# Changes to a minibinder against a putative small bacterial protein

A tyrosine sits in a loop between two helices of the target, a putative small protein from bacteria. That loop and its flanking helices formed the site for an 83-residue minibinder.

Target sequence: MGLTLNIPDSVIQGLRLPEGEIAQRLRTELAIALYSQGVLSLGKAAELAEKSRIMFGELVGERGIPRQYSEEDLAQDLSYARDE

Starting binder: DENIGKYTIILDLKERTLKIINEKGEEEIISGISREKAIELLEKILRIAIKNKTPVIGIAPSPPPLRFEISEEDLKEILKILQ

The predicted pose of the binder on its target:
């Protein structure tokens, strides 16, 4: 089941963002926050942000968010590096 | 502390460089690393981080460069790849 959140118009009007970027920015920021707090895995946070795992990983790396690598993360990163 | 956290290393797979920062903040940069050696470094480095549960900033195949802290002993093992 999906979840819908209503964000009040007054809050949206207060955002210092171009109007066409608001929805994606909110989605991305929510994903980053949930990932950094350990609530979502990297893969699930990337899914929420509607980004590939690699693109989302770049974003969290740019934000300086530390992560602990798992064996699965290692395998995926090595596969990507070798195909590049 | 068995030298844990004595060096900061930064692996940049796109530029094929390894930067080494000692406890005094002095930097050494090794460049010109072949693709094969860079991938060997990536694997070895990440296995060390997994073993020691060391936090890592970045994601290995893309910017920003992979960054974490490493002991002198583990650094010596990594540098053998470049010999």

All structures and shifts in binding described here were computed, and none was measured. At the start, the binder's first helix lay against that tyrosine, Tyr69, and the target's Leu74 and Leu78, while a long binder loop ran past target Arg67 and Glu58. Each variant was made from the best binder so far, called the template, and compared with it.

1. G58W was predicted to destabilize the complex. The glycine, in the binder's long loop, had only grazed target Gly61, Arg67 and Tyr69. The variant could not be placed reliably, so a lack of room for tryptophan is only an inference.

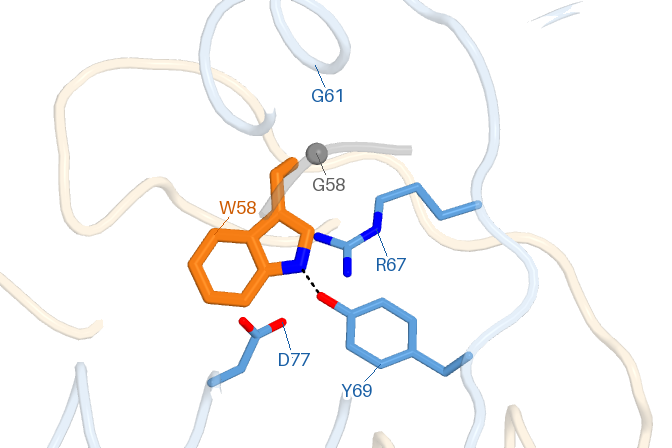
G58W near target Gly61, Arg67 and Tyr69, with the old side chain gray, the new one orange and target residues blue. The close-ups each come from a single predicted structure, whose polar contacts are dashed; the text follows the consensus of the predictions, so the two can differ.

2. I59S gave a predicted gain and became the template. In the long loop, isoleucine had rested against target Gly57 and Glu58, whereas serine met only Glu58. A smaller residue may let the loop settle more easily against this helix.

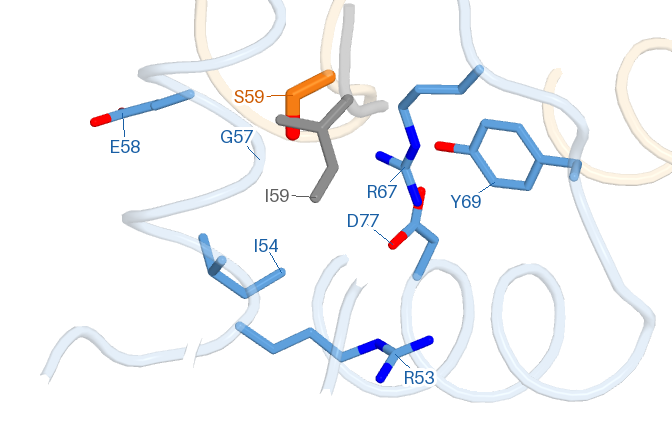
I59S beside target Ile54, Gly57 and Glu58.

3. With R35Q, E43V, I57M and S62L, the modelled interaction got weaker. The binder helix lost Arg35's hydrogen bonds to the target backbone and Glu43's salt bridge to target Arg82. Binder Met57 kept the isoleucine's partners, and Leu62 added target Ile54 and Tyr80. The polar losses may have outweighed the extra packing.

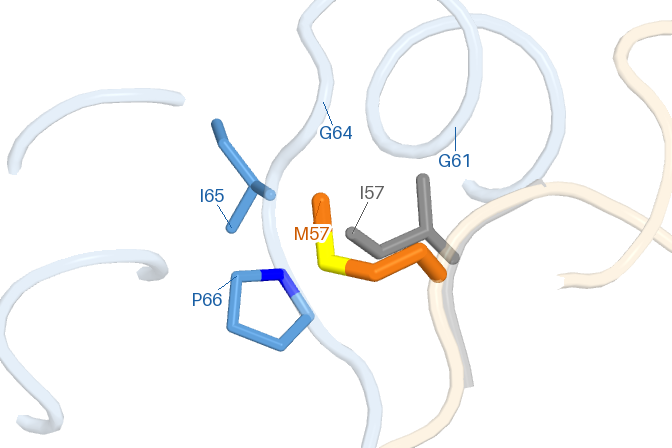
I57M beside target Gly64, Ile65 and Pro66.

4. P61R left predicted binding about the same and was not kept. The loop proline had lain against target Asp77, Tyr80 and Ala81. Arginine retained Tyr80, reached target Ile54 and formed a salt bridge with Glu58, which binder Ser62 stopped touching, in an apparently even trade.

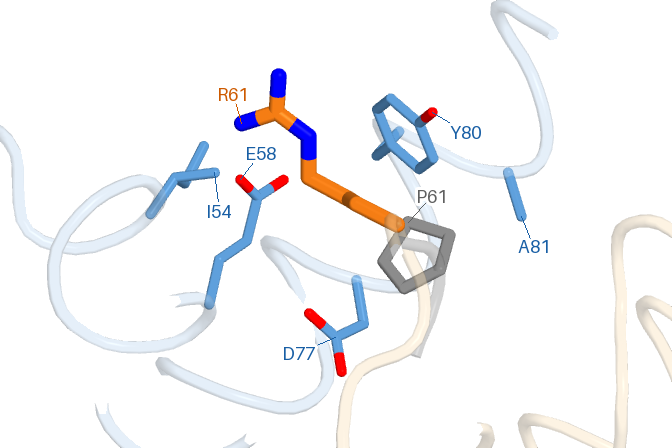
P61R among target Ile54, Glu58, Asp77 and Tyr80.

5. S59A made little difference to the modelled interaction, and the template kept serine. Both residues sat against target Glu58, suggesting that small size mattered more here than the hydroxyl.

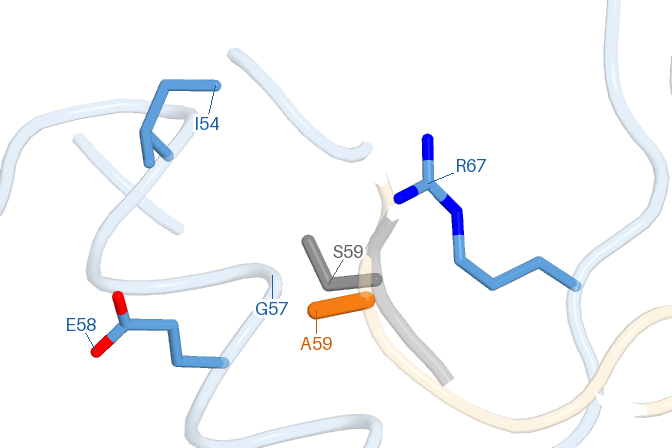
S59A next to target Gly57 and Glu58.

6. L13I, L42I and P61R were predicted to stabilize the complex greatly, and all entered the template. Binder Ile13 settled onto target Asp77, Tyr80 and Ala81, where leucine had only brushed Ala81, while binder Ile42 eased away from target Leu78. Binder Arg61 now formed a salt bridge with target Asp77 and hydrogen bonds with Glu58 and Gln76. Since P61R alone had been neutral, the gain seems to have needed at least one accompanying change.

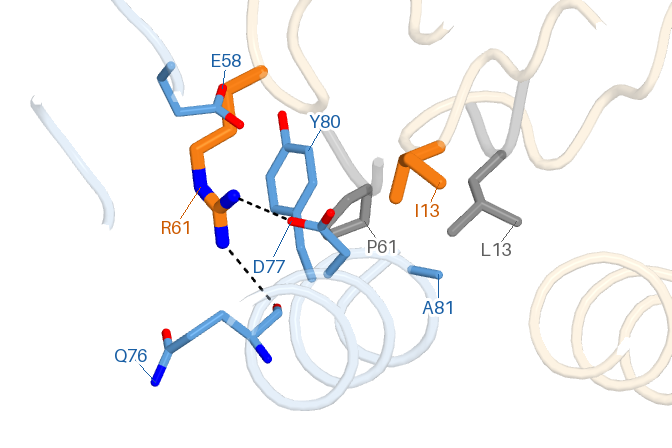
P61R and L13I near target Asp77, Tyr80 and Ala81, with the old binder laid onto the new pose.

7. I13T, L46V and P64L brought a large predicted loss. Binder Thr13, smaller and more polar, gave up the isoleucine's packing, and Leu64 lost the proline's contact with target Glu62. Binder Val46 still met target Tyr69 and Leu74, making the two loop changes the likelier causes.

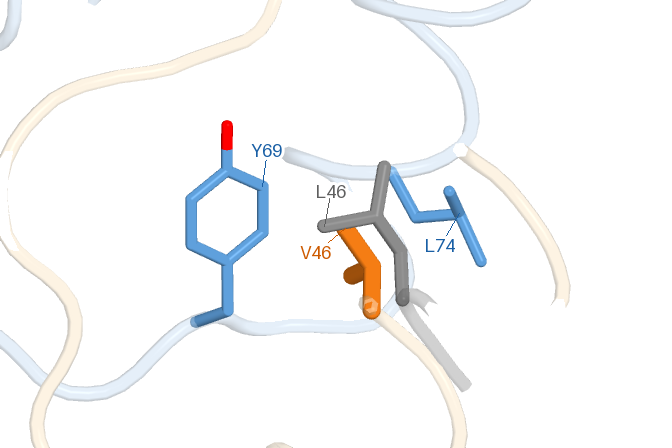
L46V facing target Tyr69 and Leu74.

8. K14R, R47E, P55L and V56N made the modelled interaction much weaker, with no dependable structure. In the template, binder Arg47 paired with target Glu71, and binder Val56 lay on target Tyr69. Charge repulsion at the first site and lost hydrophobic contact at the second are plausible explanations.

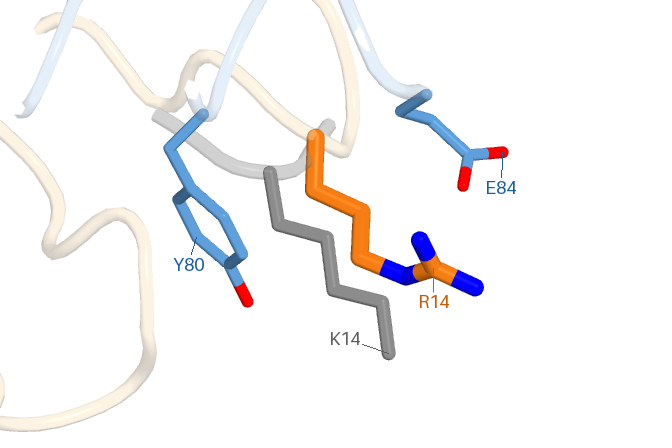
K14R near target Tyr80 and Glu84, with the variant laid onto the template's pose.

9. R16K, R35K, S59I and A60I were predicted to destabilize the complex severely, and its arrangement was uncertain. Both binder arginines had hydrogen-bonded to the backbone of the target's last few residues, and binder Ser59 and Ala60 to target Glu58. Two branched side chains may have crowded that stretch of loop.

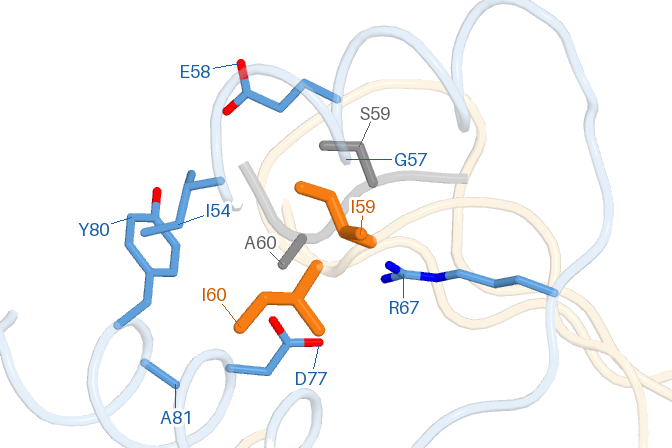
A60I and S59I near target Glu58, Asp77 and Tyr80.

10. R35K, K53R and P64T produced a predicted loss. The two charge-preserving changes kept their contacts with target Arg82 and Gln68, respectively. Binder Thr64, however, hardly reached target Glu62, on which proline had rested, and binder Ser62 lost its hydrogen bond to that glutamate.

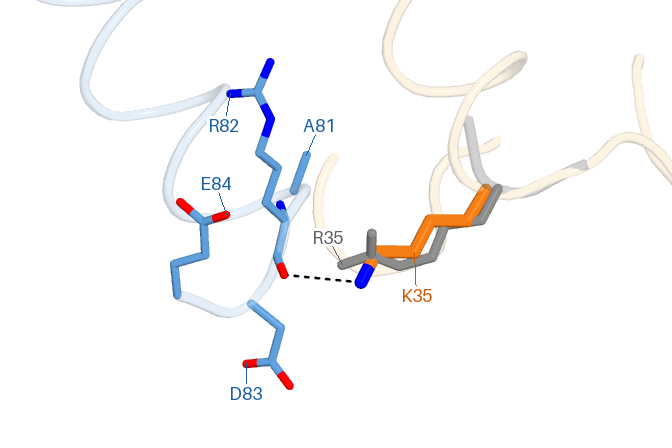
R35K beside target Ala81, Arg82 and Glu84.

11. After R35Q, L46I, R47W and G58K, the modelled interaction was much weaker, and no trustworthy placement emerged. Tryptophan could not replace binder Arg47's salt bridge to target Glu71. Binder Gly58 had made backbone hydrogen bonds with target Gly61 and Arg67, a close approach that lysine might obstruct.

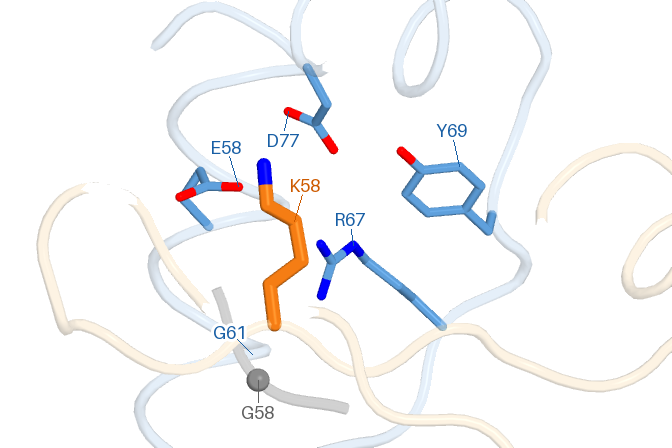
G58K near target Gly61, Arg67 and Tyr69, with the variant laid onto the template's pose.

12. P64T alone caused a large predicted loss. Packing against target Glu62 faded, and binder Ile13 also left target Asp77, Tyr80 and Ala81. Proline's rigid ring may hold the loop in a shape that supports the wider interface. The contacts do not clearly explain why variant 10 suffered less.

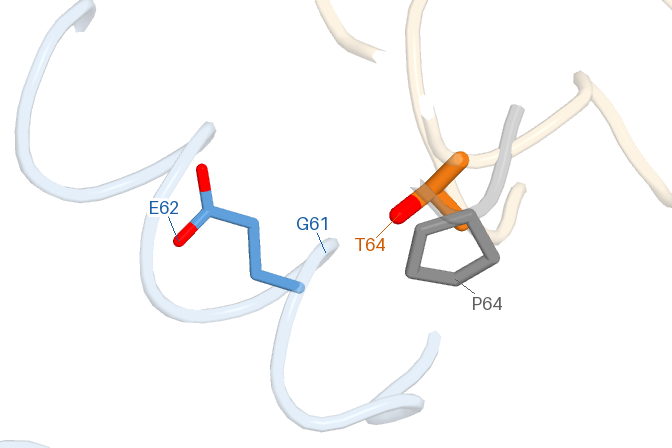
P64T beside target Gly61 and Glu62.

13. I13M, K14E, V56T and I57L were predicted to destabilize the complex sharply. In the template, binder Ile13 and Lys14 lay on target Tyr80, while binder Val56 and Ile57 held the target's loop. The variant's structure was too uncertain to show which patch had suffered.

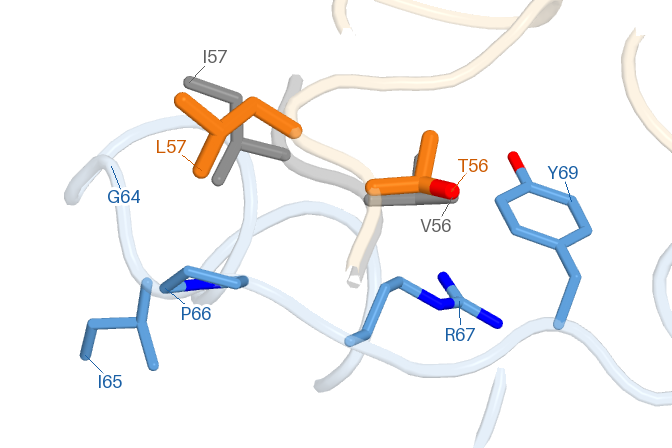
I57L and V56T along target Pro66, Arg67 and Tyr69.

14. R16M, V56I and S59L weakened the modelled interaction considerably. Methionine could not reproduce binder Arg16's hydrogen bonds to the backbone of target Ala81 and Glu84. Binder Ile56 kept the valine's contacts, but Leu59 replaced a hydrogen bond to target Glu58 with packing. Its bulk may explain why neighbouring Gly58 lost its bond to target Gly61.

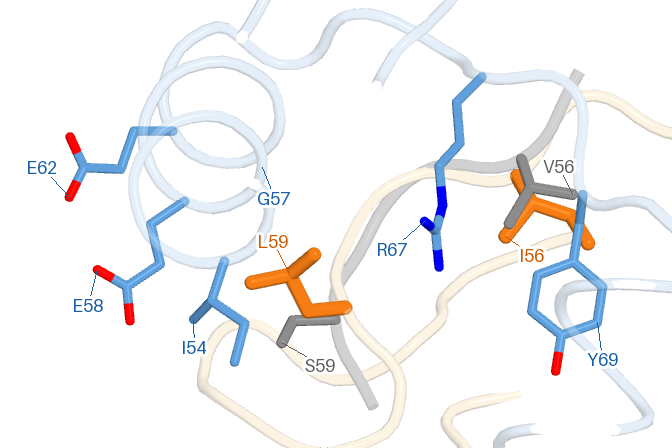
V56I and S59L near target Glu58, Arg67 and Tyr69.

15. I42M, I57L and P64R led to a predicted loss. Binder Met42 gained packing against target Asp77 and Leu78, binder Leu57 added target Ile65, and binder Arg64 bonded to the backbone of target Gly61. Yet binder Ile13 lost its packing, as in variant 12, perhaps again because the proline was gone.

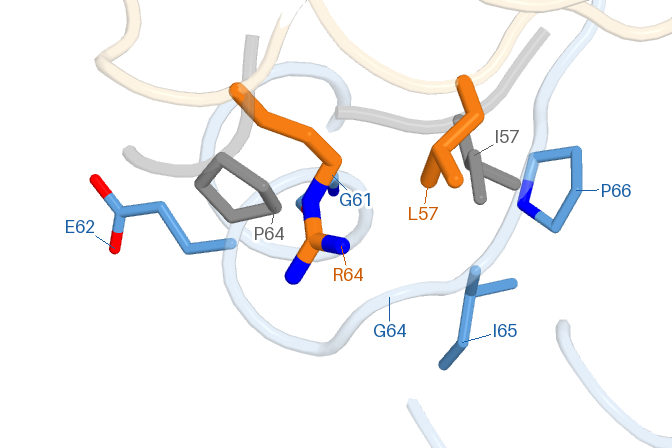
I57L and P64R near target Gly61, Ile65 and Pro66.

16. E2N, I42L, L46G and K53R strengthened the modelled interaction and were carried forward. On the binder helix, the restored Leu42 met target Asp77 and Leu78. Binder Gly46 largely released target Tyr69 and Leu74, but binder Ala49 reached that tyrosine, and Glu43 regained its salt bridge to target Arg82. The helix may have reseated, offsetting reduced packing by binder Ile13 and Lys14. Binder Asn2 and Arg53 made little or no contact, and no single change can be credited.

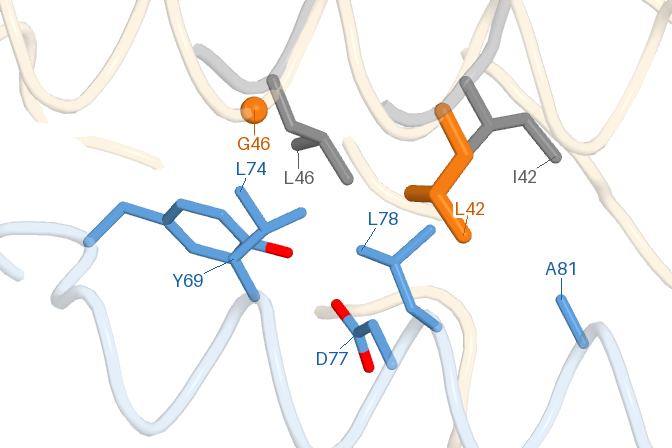
I42L and L46G facing target Tyr69, Leu74, Asp77 and Leu78.

17. A60W resulted in a large predicted loss. Tryptophan added packing against target Tyr80 but lost alanine's backbone hydrogen bond to target Asp77, and binder Arg61 lost its bonds to target Asp73. The large ring probably displaced the loop from these acidic partners.

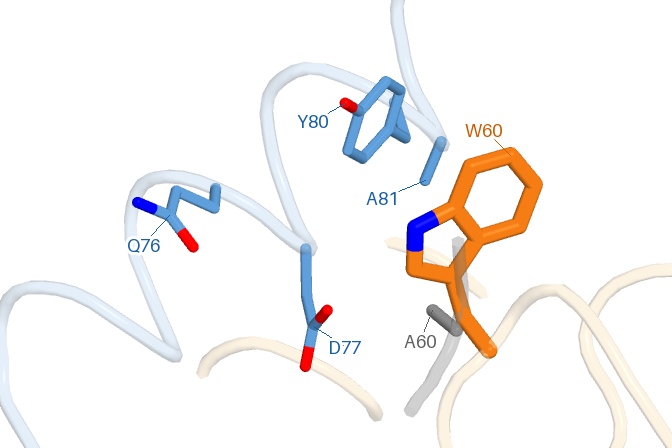
A60W beside target Gln76, Asp77 and Tyr80.

The best design was variant 16, a large predicted gain over the start. It carried E2N, L13I, L46G, K53R, I59S and P61R.

Final binder: DNNIGKYTIILDIKERTLKIINEKGEEEIISGISREKAIELLEKIGRIAIKNRTPVIGSARSPPPLRFEISEEDLKEILKILQ

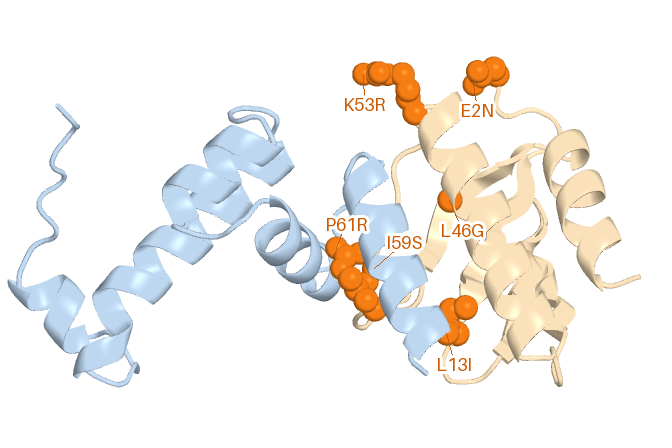
The final complex, with the target pale blue, the binder pale orange and side chains that differ from the start as orange spheres.

The predictions favor a binder helix with aliphatic residues at 39, 42 and 50, covering target Tyr69, Leu74, Leu78 and Ala81. Charged binder residues border this patch: Glu43 pairs with target Arg82, Arg47 pairs with target Glu71, and Arg35 bonds to the target backbone. In the binder's long loop, they favor hydrophobic Val56 and Ile57 against the target's loop, glycine at 58, small residues at 59 and 60, and proline at 64. Binder Arg61 suits the target's acidic Glu58, Asp73 and Asp77, although it featured in a gain only alongside other changes, including L13I. The clearest things to avoid are bulk at binder positions 58 to 60 and replacement of Pro64. Variants that changed the helix's salt-bridging residues also fared worse, though those changes were never tested alone.